Researcher: The target is a bacterial 4Fe-4S ferredoxin, and the binder is an antibody Fv.

Target sequence: MTKQKPKGTRKKKCIVEINREWCKGCGICIAFCPKGALTGGDDDKACWSPENCICCGACELRCPDMAIEVKQE

Starting design: VH: EVKLVESGGGLVQPGGSLTLSCATSGFDLEYSLMYWVRQTPEKRLEWVAYIIGPGNEIYYSDAVKGRFTISRDNAKNTLFLQMSRLKSEDTAVYYCARRFGFSKVYWGQGTSVTVSS VL: DVVMTQTPLSLPVSLGDQASISCRSSQSLLTYNRDGGLHWYLQKPGQSPKLLIYKLSRRASGVPDRFSGSGSGTDFTLKISRVEAEDLGVYFCSQLGPDLRVTFGGGTKLEIK

A model of the two together, with the target as the first chain:
Amino acid sequence: MTKQKPKGTRKKKCIVEINREWCKGCGICIAFCPKGALTGGDDDKACWSPENCICCGACELRCPDMAIEVKQE
Amino acid sequence: EVKLVESGGGLVQPGGSLTLSCATSGFDLEYSLMYWVRQTPEKRLEWVAYIIGPGNEIYYSDAVKGRFTISRDNAKNTLFLQMSRLKSEDTAVYYCARRFGFSKVYWGQGTSVTVSS
Amino acid sequence: DVVMTQTPLSLPVSLGDQASISCRSSQSLLTYNRDGGLHWYLQKPGQSPKLLIYKLSRRASGVPDRFSGSGSGTDFTLKISRVEAEDLGVYFCSQLGPDLRVTFGGGTKLEIK
């Protein structure tokens, strides 16, 4: 059975994992995300929304606590 | 698959200009972290410039600042390096590279630039 | 700017030997809050450099487990437990910080004795 995704501008999918134990809530990844795919929760720690993510990988590189890992599918 | 192909290298006299191209495919150039990295005749690797993301965040090494310009044409999937006021020290193989996080770095095959009288 | 110094510049080995390459940074690589800004590349003859080890000790995809990276602060080591012919080439250490600037060591040529 072949699954066909809807036609559109969606980019290649990825998974953004945030280690909430390591994240200190500095907000750097949120400020630099070009598509607003990262937001702060009530604890200021980053929360990822896959809908807006373009899978650029930059948040992983900029996190000073190394709390973010971006994996391509 | 990610592909990067550099072109535009050649022999140029000191003070001259040259524009390098990097043809890309298999990823979205507009949102990617892209580098130019050069390898000198002594085989040393030196980063030259980078450009990232839709905000056109651009940085140059001190060795090339004010002389080189990194740019891209997203519609043509092409990264550029415009080089001016070339010096003998700029002689190198120039690579374009794409970095995706820590774990993935893709390199082209390189294009050779020789600055000599 | 962070200066990366590699030793030795040339490392002759016999196949099957253990090899060890050192990299020293001029400043602590705790520019991240964790040691992990140190990476290794291998450039085989006639090829472009390829990522070998990232974040100090993690192997890139397809890299065999005979490669291991270690170190902290300013002193880092790449070890190859049993050198094979496909491992020959030039090894570069590299630092990458949150400012996305990259510097490379001068390279270590691994070659047959």

What is the site like?

Modeller: It spans a cysteine-rich loop at I54 to G57, helical E60 to R62, a loop through M66 and a strand from E69 to Q72. Target residues have no prefix; H: and L: mark the binder's heavy and light chains, each numbered sequentially. All structures and binding effects here are computed, not measured.

Researcher: Consider H:F100->Y + H:G101->P as the first round. Does it raise, lower or preserve binding?

Modeller: It lowers predicted binding, so the starting design remains the template, our running best. In CDR-H3, H:F100 lies against C55 to G57, V70 and Q72, while H:G101 grazes the target. The variant cannot be placed reliably; the added hydroxyl or proline's rigid backbone could be responsible.

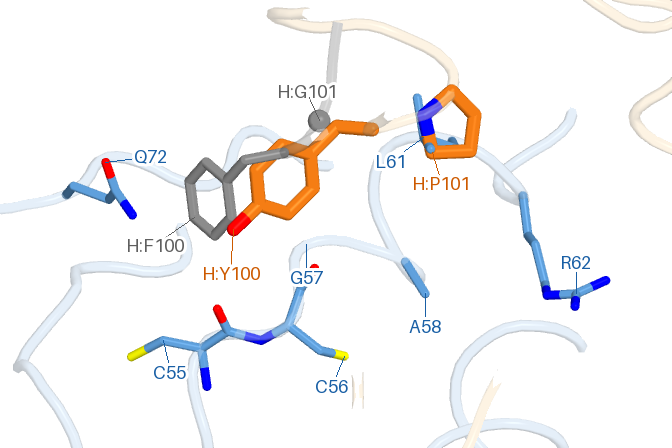
H:F100->Y + H:G101->P overlaid on the earlier pose near C55, G57 and Q72, with old side chains gray, new ones orange and target residues blue. Here and below, any dashes link polar atoms that lie close in one sampled model; the text counts only contacts that most of the models share.

Researcher: Is binding impaired by H:Y31->K + L:R34->P?

Modeller: Yes, it is predicted to be. H:Y31 hydrogen-bonds to K35 and rests on I54; L:R34 lies against W22 and M66 and bonds to the D65 backbone. No dependable pose emerges, but lysine might repel K35, and proline cannot donate arginine's hydrogen bond.

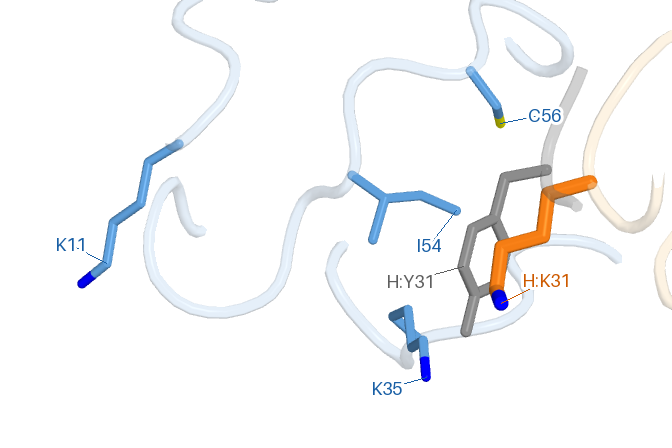
H:Y31->K beside K35 and I54.

Researcher: Can H:K104->S + L:T31->R be regarded as beneficial?

Modeller: Yes, modelled binding improves, and both enter the template. H:S104 gives up lysine's hydrogen bond to Q72. In CDR-L1, where threonine had no steady contact, L:R31 bonds to the L61 and C63 backbones and meets P64 and M66. Neighbouring L:Y32 shifts from L61 and M66 to K24. Arginine's reach toward backbone carbonyls plausibly helps, though neither substitution is tested alone.

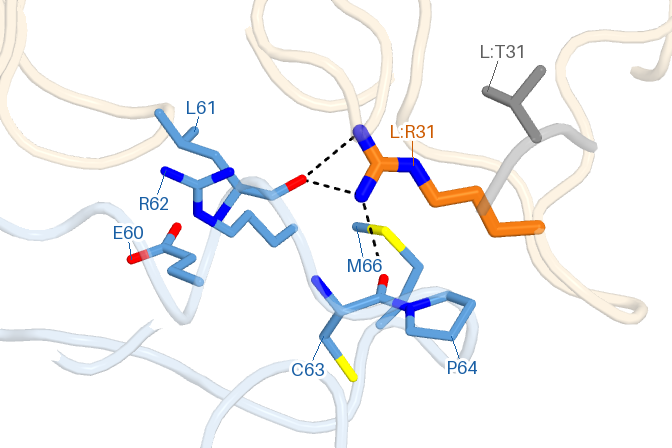
L:T31->R near L61, C63, P64 and M66, with the old binder overlaid on the new pose.

Researcher: Give me a call on H:F102->L: keep, cut or indifferent?

Modeller: Cut; predicted binding worsens. H:F102 sits against E60, L61 and M66, with a backbone hydrogen bond to E60. The variant's placement is uncertain, but leucine probably covers this patch less well than a broad ring.

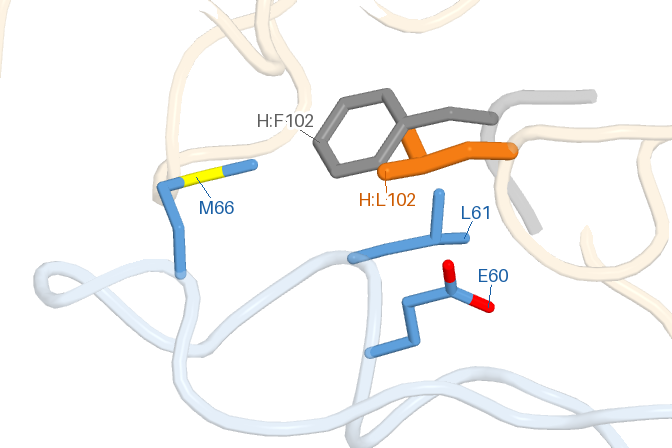
H:F102->L beside E60, L61 and M66.

Researcher: Consider L:L30->D + L:R31->Y. Does binding rise, fall or hold?

Modeller: It falls in the prediction. Neither L:L30 nor its replacement steadily contacts the target. L:Y31 only brushes P64, losing arginine's backbone bonds and M66 contact, which suggests that a ring cannot replace this flexible hydrogen-bond donor.

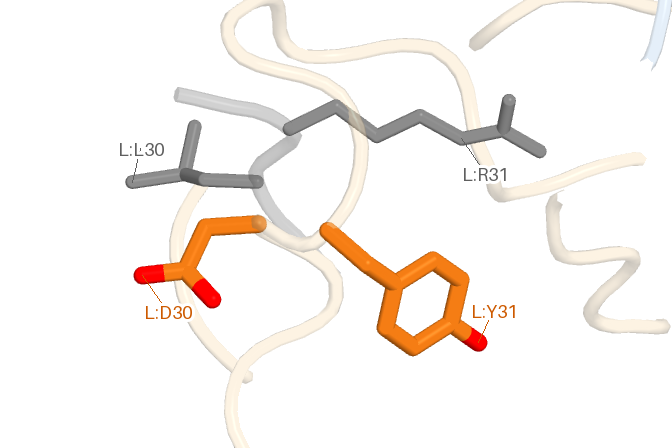
L:L30->D + L:R31->Y, with the old binder overlaid on the new pose.

Researcher: Does H:Y31->D + H:R99->D impair binding?

Modeller: Yes, the computed loss is large. In the template, H:Y31 leans on K12 and I54, and H:R99 on L61. There is no trustworthy new pose, but short, charged aspartates would be poor partners for hydrophobic I54 and L61.

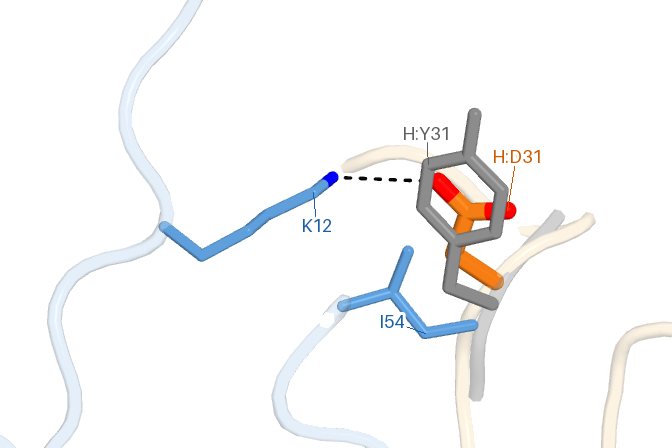
H:Y31->D beside K12 and I54.

Researcher: Is H:P54->E + L:G97->S beneficial for engaging the target?

Modeller: Yes, predicted binding improves, and both are carried forward. In CDR-H2, H:E54 trades proline's packing against P34 and I54 for a salt bridge with K35. L:S97 skims L61 just as glycine does. The charge pair is the likelier explanation, although it is not isolated.

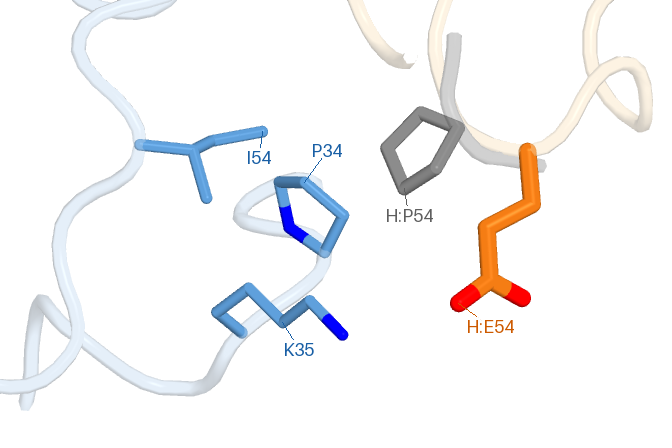
H:P54->E beside P34, K35 and I54.

Researcher: Keep, cut or indifferent on H:L33->M + H:E54->R?

Modeller: Cut; modelled binding worsens sharply. H:M33 fits more closely against L61 than leucine does, but H:R54 loses the salt bridge and finds no stable partner. A positive charge near K35 may outweigh the added packing.

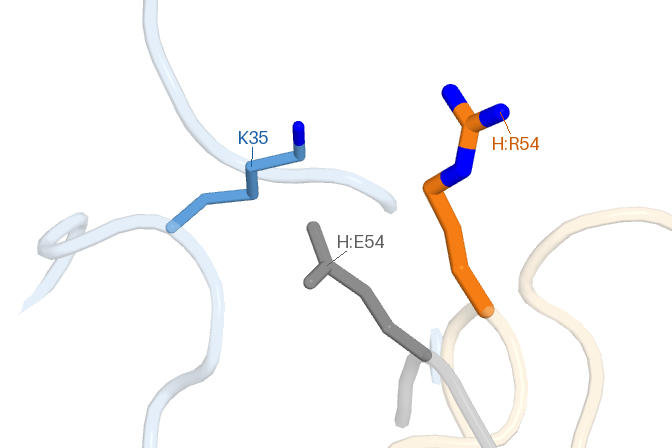
H:E54->R beside K35.

Researcher: Consider H:L33->I + H:G101->M. What happens to binding?

Modeller: It is predicted to drop steeply. H:I33 meets A58 instead of grazing L61, and H:M101 reaches V70 and Q72. Meanwhile H:F100 loses V70 and L:L96 loses L61. With packing both gained and lost, the contacts do not readily explain so large a drop.

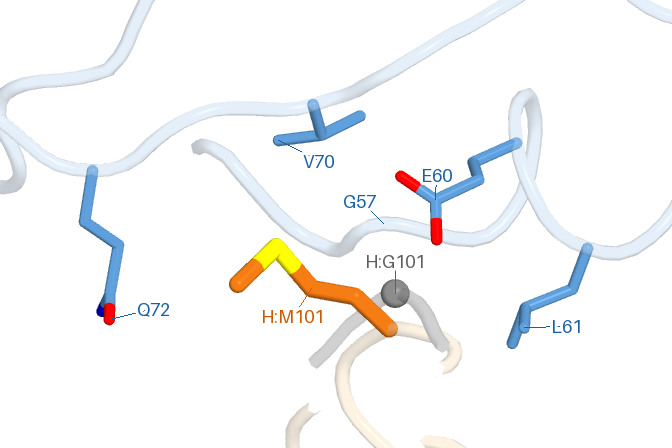
H:G101->M near E60, V70 and Q72.

Researcher: Is binding impaired by L:K55->M + L:S97->Q?

Modeller: Yes, severely, by prediction. L:K55 in CDR-L2 rests against M66, whereas methionine hardly reaches it, so a more hydrophobic residue need not pack better. L:Q97 stays marginal at L61. These small contact changes leave the size of the loss unexplained.

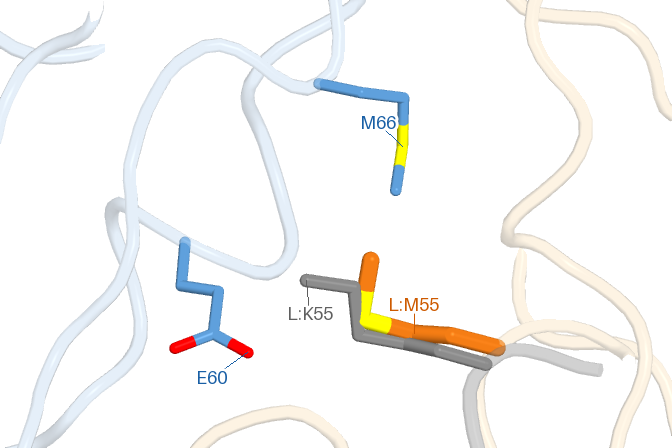
L:K55->M beside E60 and M66.

Researcher: Can H:D28->F + L:R58->F be counted as beneficial?

Modeller: No, it is computed to be detrimental. H:D28 forms a salt bridge with R10, which phenylalanine merely lies against. L:F58 loses arginine's faint contact with E69. Both substitutions remove a charge complementary to the target, which may account for the decline.

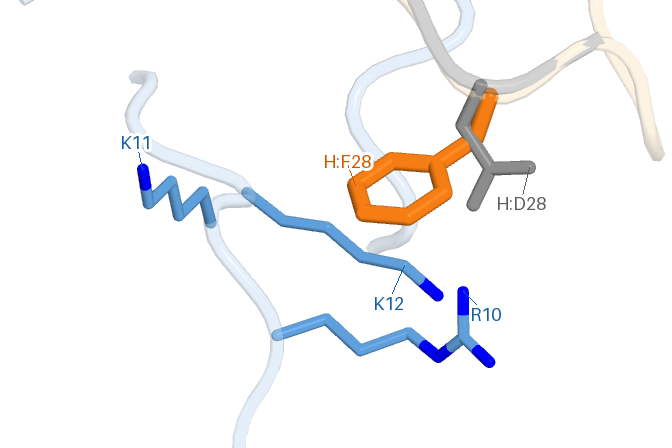
H:D28->F beside R10, K11 and K12.

Researcher: Your call on H:F102->L + L:L100->I?

Modeller: Cut; expected binding is much weaker. H:L102 keeps the backbone bond to E60 and packing with E60 and L61, but loses M66, and L:R31 loses its bond to L61. L:I100 contacts L61 and R62 as leucine does. This again suggests that the phenylalanine ring is needed to span the patch.

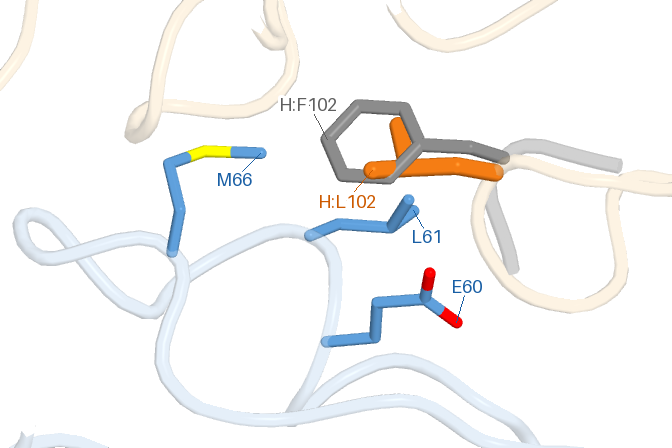
H:F102->L with E60, L61 and M66.

Researcher: Consider H:F102->V. Does it raise, lower or preserve binding?

Modeller: It lowers predicted binding greatly, leaving no reliable pose. Valine is shorter than leucine and branches near the backbone, so it is presumably even less able to reach across E60, L61 and M66.

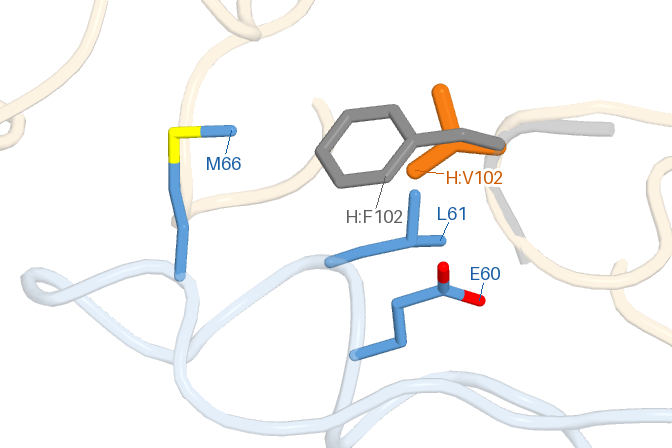
H:F102->V beside E60, L61 and M66.

Researcher: Does binding suffer with H:F100->N + L:G36->F?

Modeller: Yes, heavily in the model. H:N100 hydrogen-bonds to Q72 and the C55 backbone but keeps only C56 of the ring's packing partners. L:F36 presses on M66, which glycine scarcely meets. Elsewhere, L:R31 loses both backbone bonds and H:E54 its salt bridge, so the new contacts may displace more valuable ones.

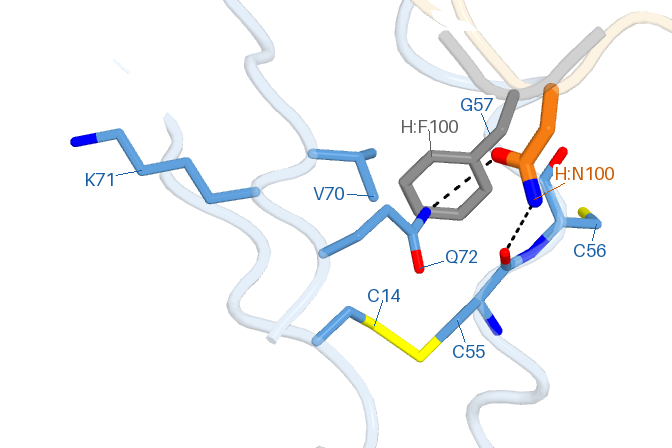
H:F100->N near C55, C56 and Q72.

Researcher: Can L:R34->S + L:P98->Q be regarded as beneficial?

Modeller: No, the prediction is strongly detrimental. L:Q98 keeps proline's contact with R62, adding a bond to its backbone and contact with P64. But L:S34 loses W22 and the D65 backbone bond, and only brushes M66. Serine is probably too short to do arginine's work.

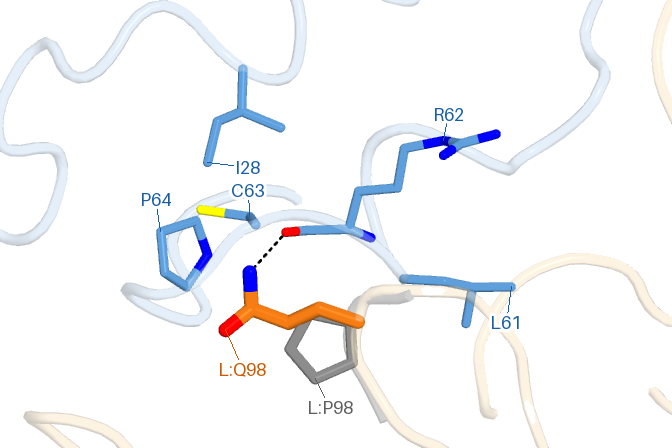
L:P98->Q near R62 and P64.

Researcher: Give me a call on H:G101->W: keep, cut or indifferent?

Modeller: Keep; predicted binding improves greatly, and it joins the template. Where glycine only skirts the surface, tryptophan lies against E60, V70 and Q72. H:R98 gains a bond to the C56 backbone, although H:F100 loses C55 and V70 and H:E54 loses its salt bridge. As the sole substitution, it earns the credit. The flat, rigid indole may fill this space better than methionine, which also reaches V70 and Q72 but comes with a second substitution.

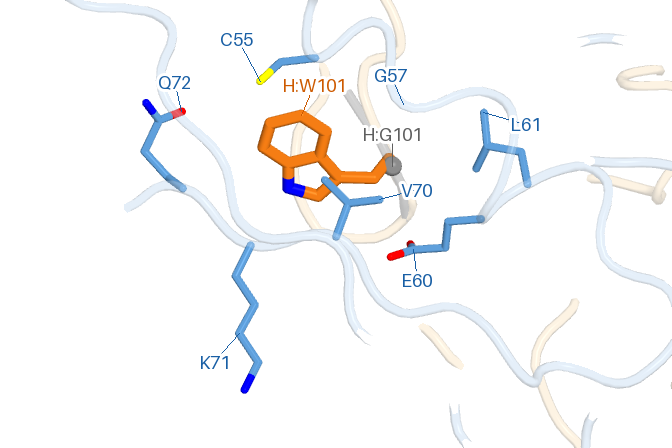
H:G101->W near E60, V70 and Q72.

Researcher: Consider H:R99->F + H:W101->L. Does binding rise, fall or hold?

Modeller: Computed binding falls a long way. H:F99 has less contact with L61 than arginine has, and H:L101 meets G57, E60 and V70 but misses Q72. H:F100 regains some packing, yet the H:R98 bond to C56 and a salt bridge from L:R58 to E69 disappear. Leucine may be too small, though either substitution could contribute.

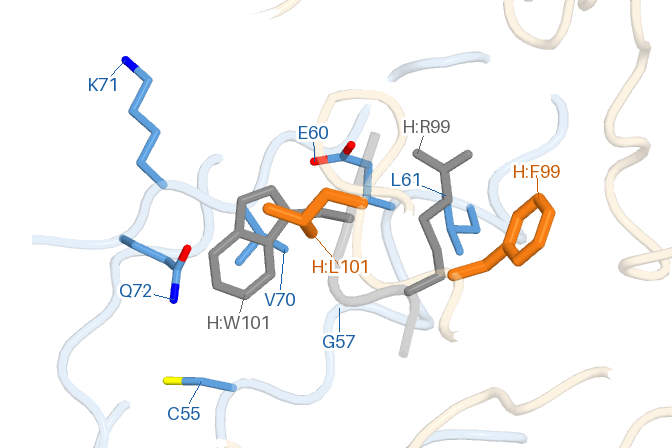
H:R99->F + H:W101->L near E60, L61, V70 and Q72.

Researcher: Is binding impaired by L:Y32->W?

Modeller: No, predicted binding is about the same, and the template keeps tyrosine. Either ring rests on K24. L:W32 adds a backbone-to-backbone bond with P64 while H:Y31 loses its bond to K35, perhaps an even trade.

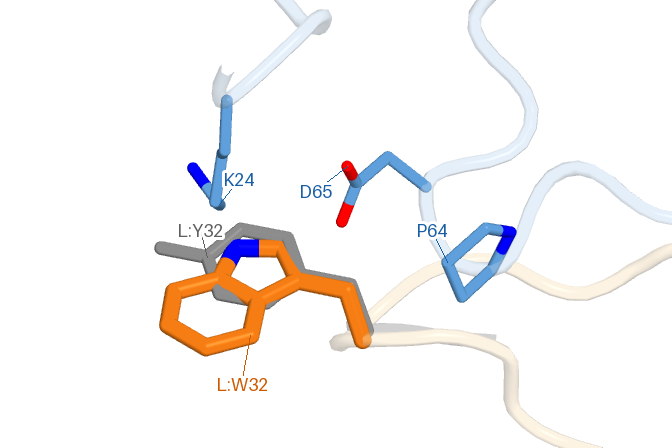
L:Y32->W beside K24, P64 and D65.

Researcher: Which design is best overall?

Modeller: The one carrying H:P54->E + H:G101->W + H:K104->S + L:T31->R + L:G97->S. It is predicted to bind far better than the start, with a confidently modelled interface.

Final design: VH: EVKLVESGGGLVQPGGSLTLSCATSGFDLEYSLMYWVRQTPEKRLEWVAYIIGEGNEIYYSDAVKGRFTISRDNAKNTLFLQMSRLKSEDTAVYYCARRFWFSSVYWGQGTSVTVSS VL: DVVMTQTPLSLPVSLGDQASISCRSSQSLLRYNRDGGLHWYLQKPGQSPKLLIYKLSRRASGVPDRFSGSGSGTDFTLKISRVEAEDLGVYFCSQLSPDLRVTFGGGTKLEIK

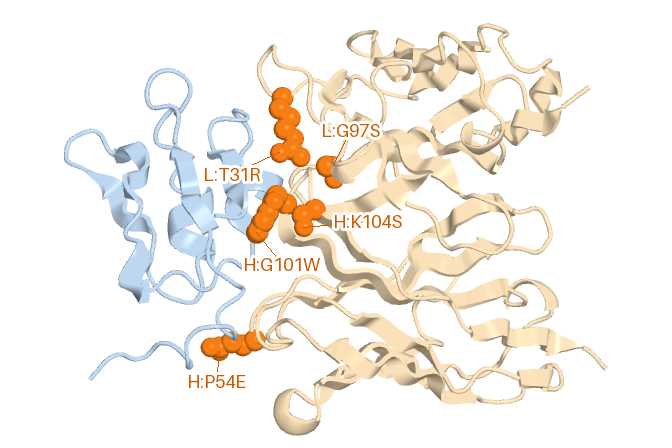
The whole final complex, with the target pale blue, the binder pale orange and side chains that differ from the start as orange spheres.

Researcher: What does this target want from a binder?

Modeller: The predictions favor two large aromatics in CDR-H3: H:W101 against E60, V70 and Q72, and H:F102 across E60, L61 and M66. Single substitutions support both.

They also favor long hydrogen-bond donors in CDR-L1, with L:R31 reaching the L61 and C63 backbones and L:R34 that of D65, both flanking M66. That evidence comes from paired substitutions and is less certain. Around this core, H:R99, L:L96 and L:L100 cover L61, L:K55 meets M66, and the H:Y31 ring covers P34, K35 and I54. Opposite charges pair H:E57 with R62 and L:R58 with E69, while the H:E54 salt bridge is absent from the final model. Tyrosine or tryptophan serves equally beside K24.

The predictions argue against shrinking either core aromatic, placing positive charge near K35, putting aspartate against I54 or L61, and adding contacts at the expense of the CDR-L1 arginines' bonds to the target backbone.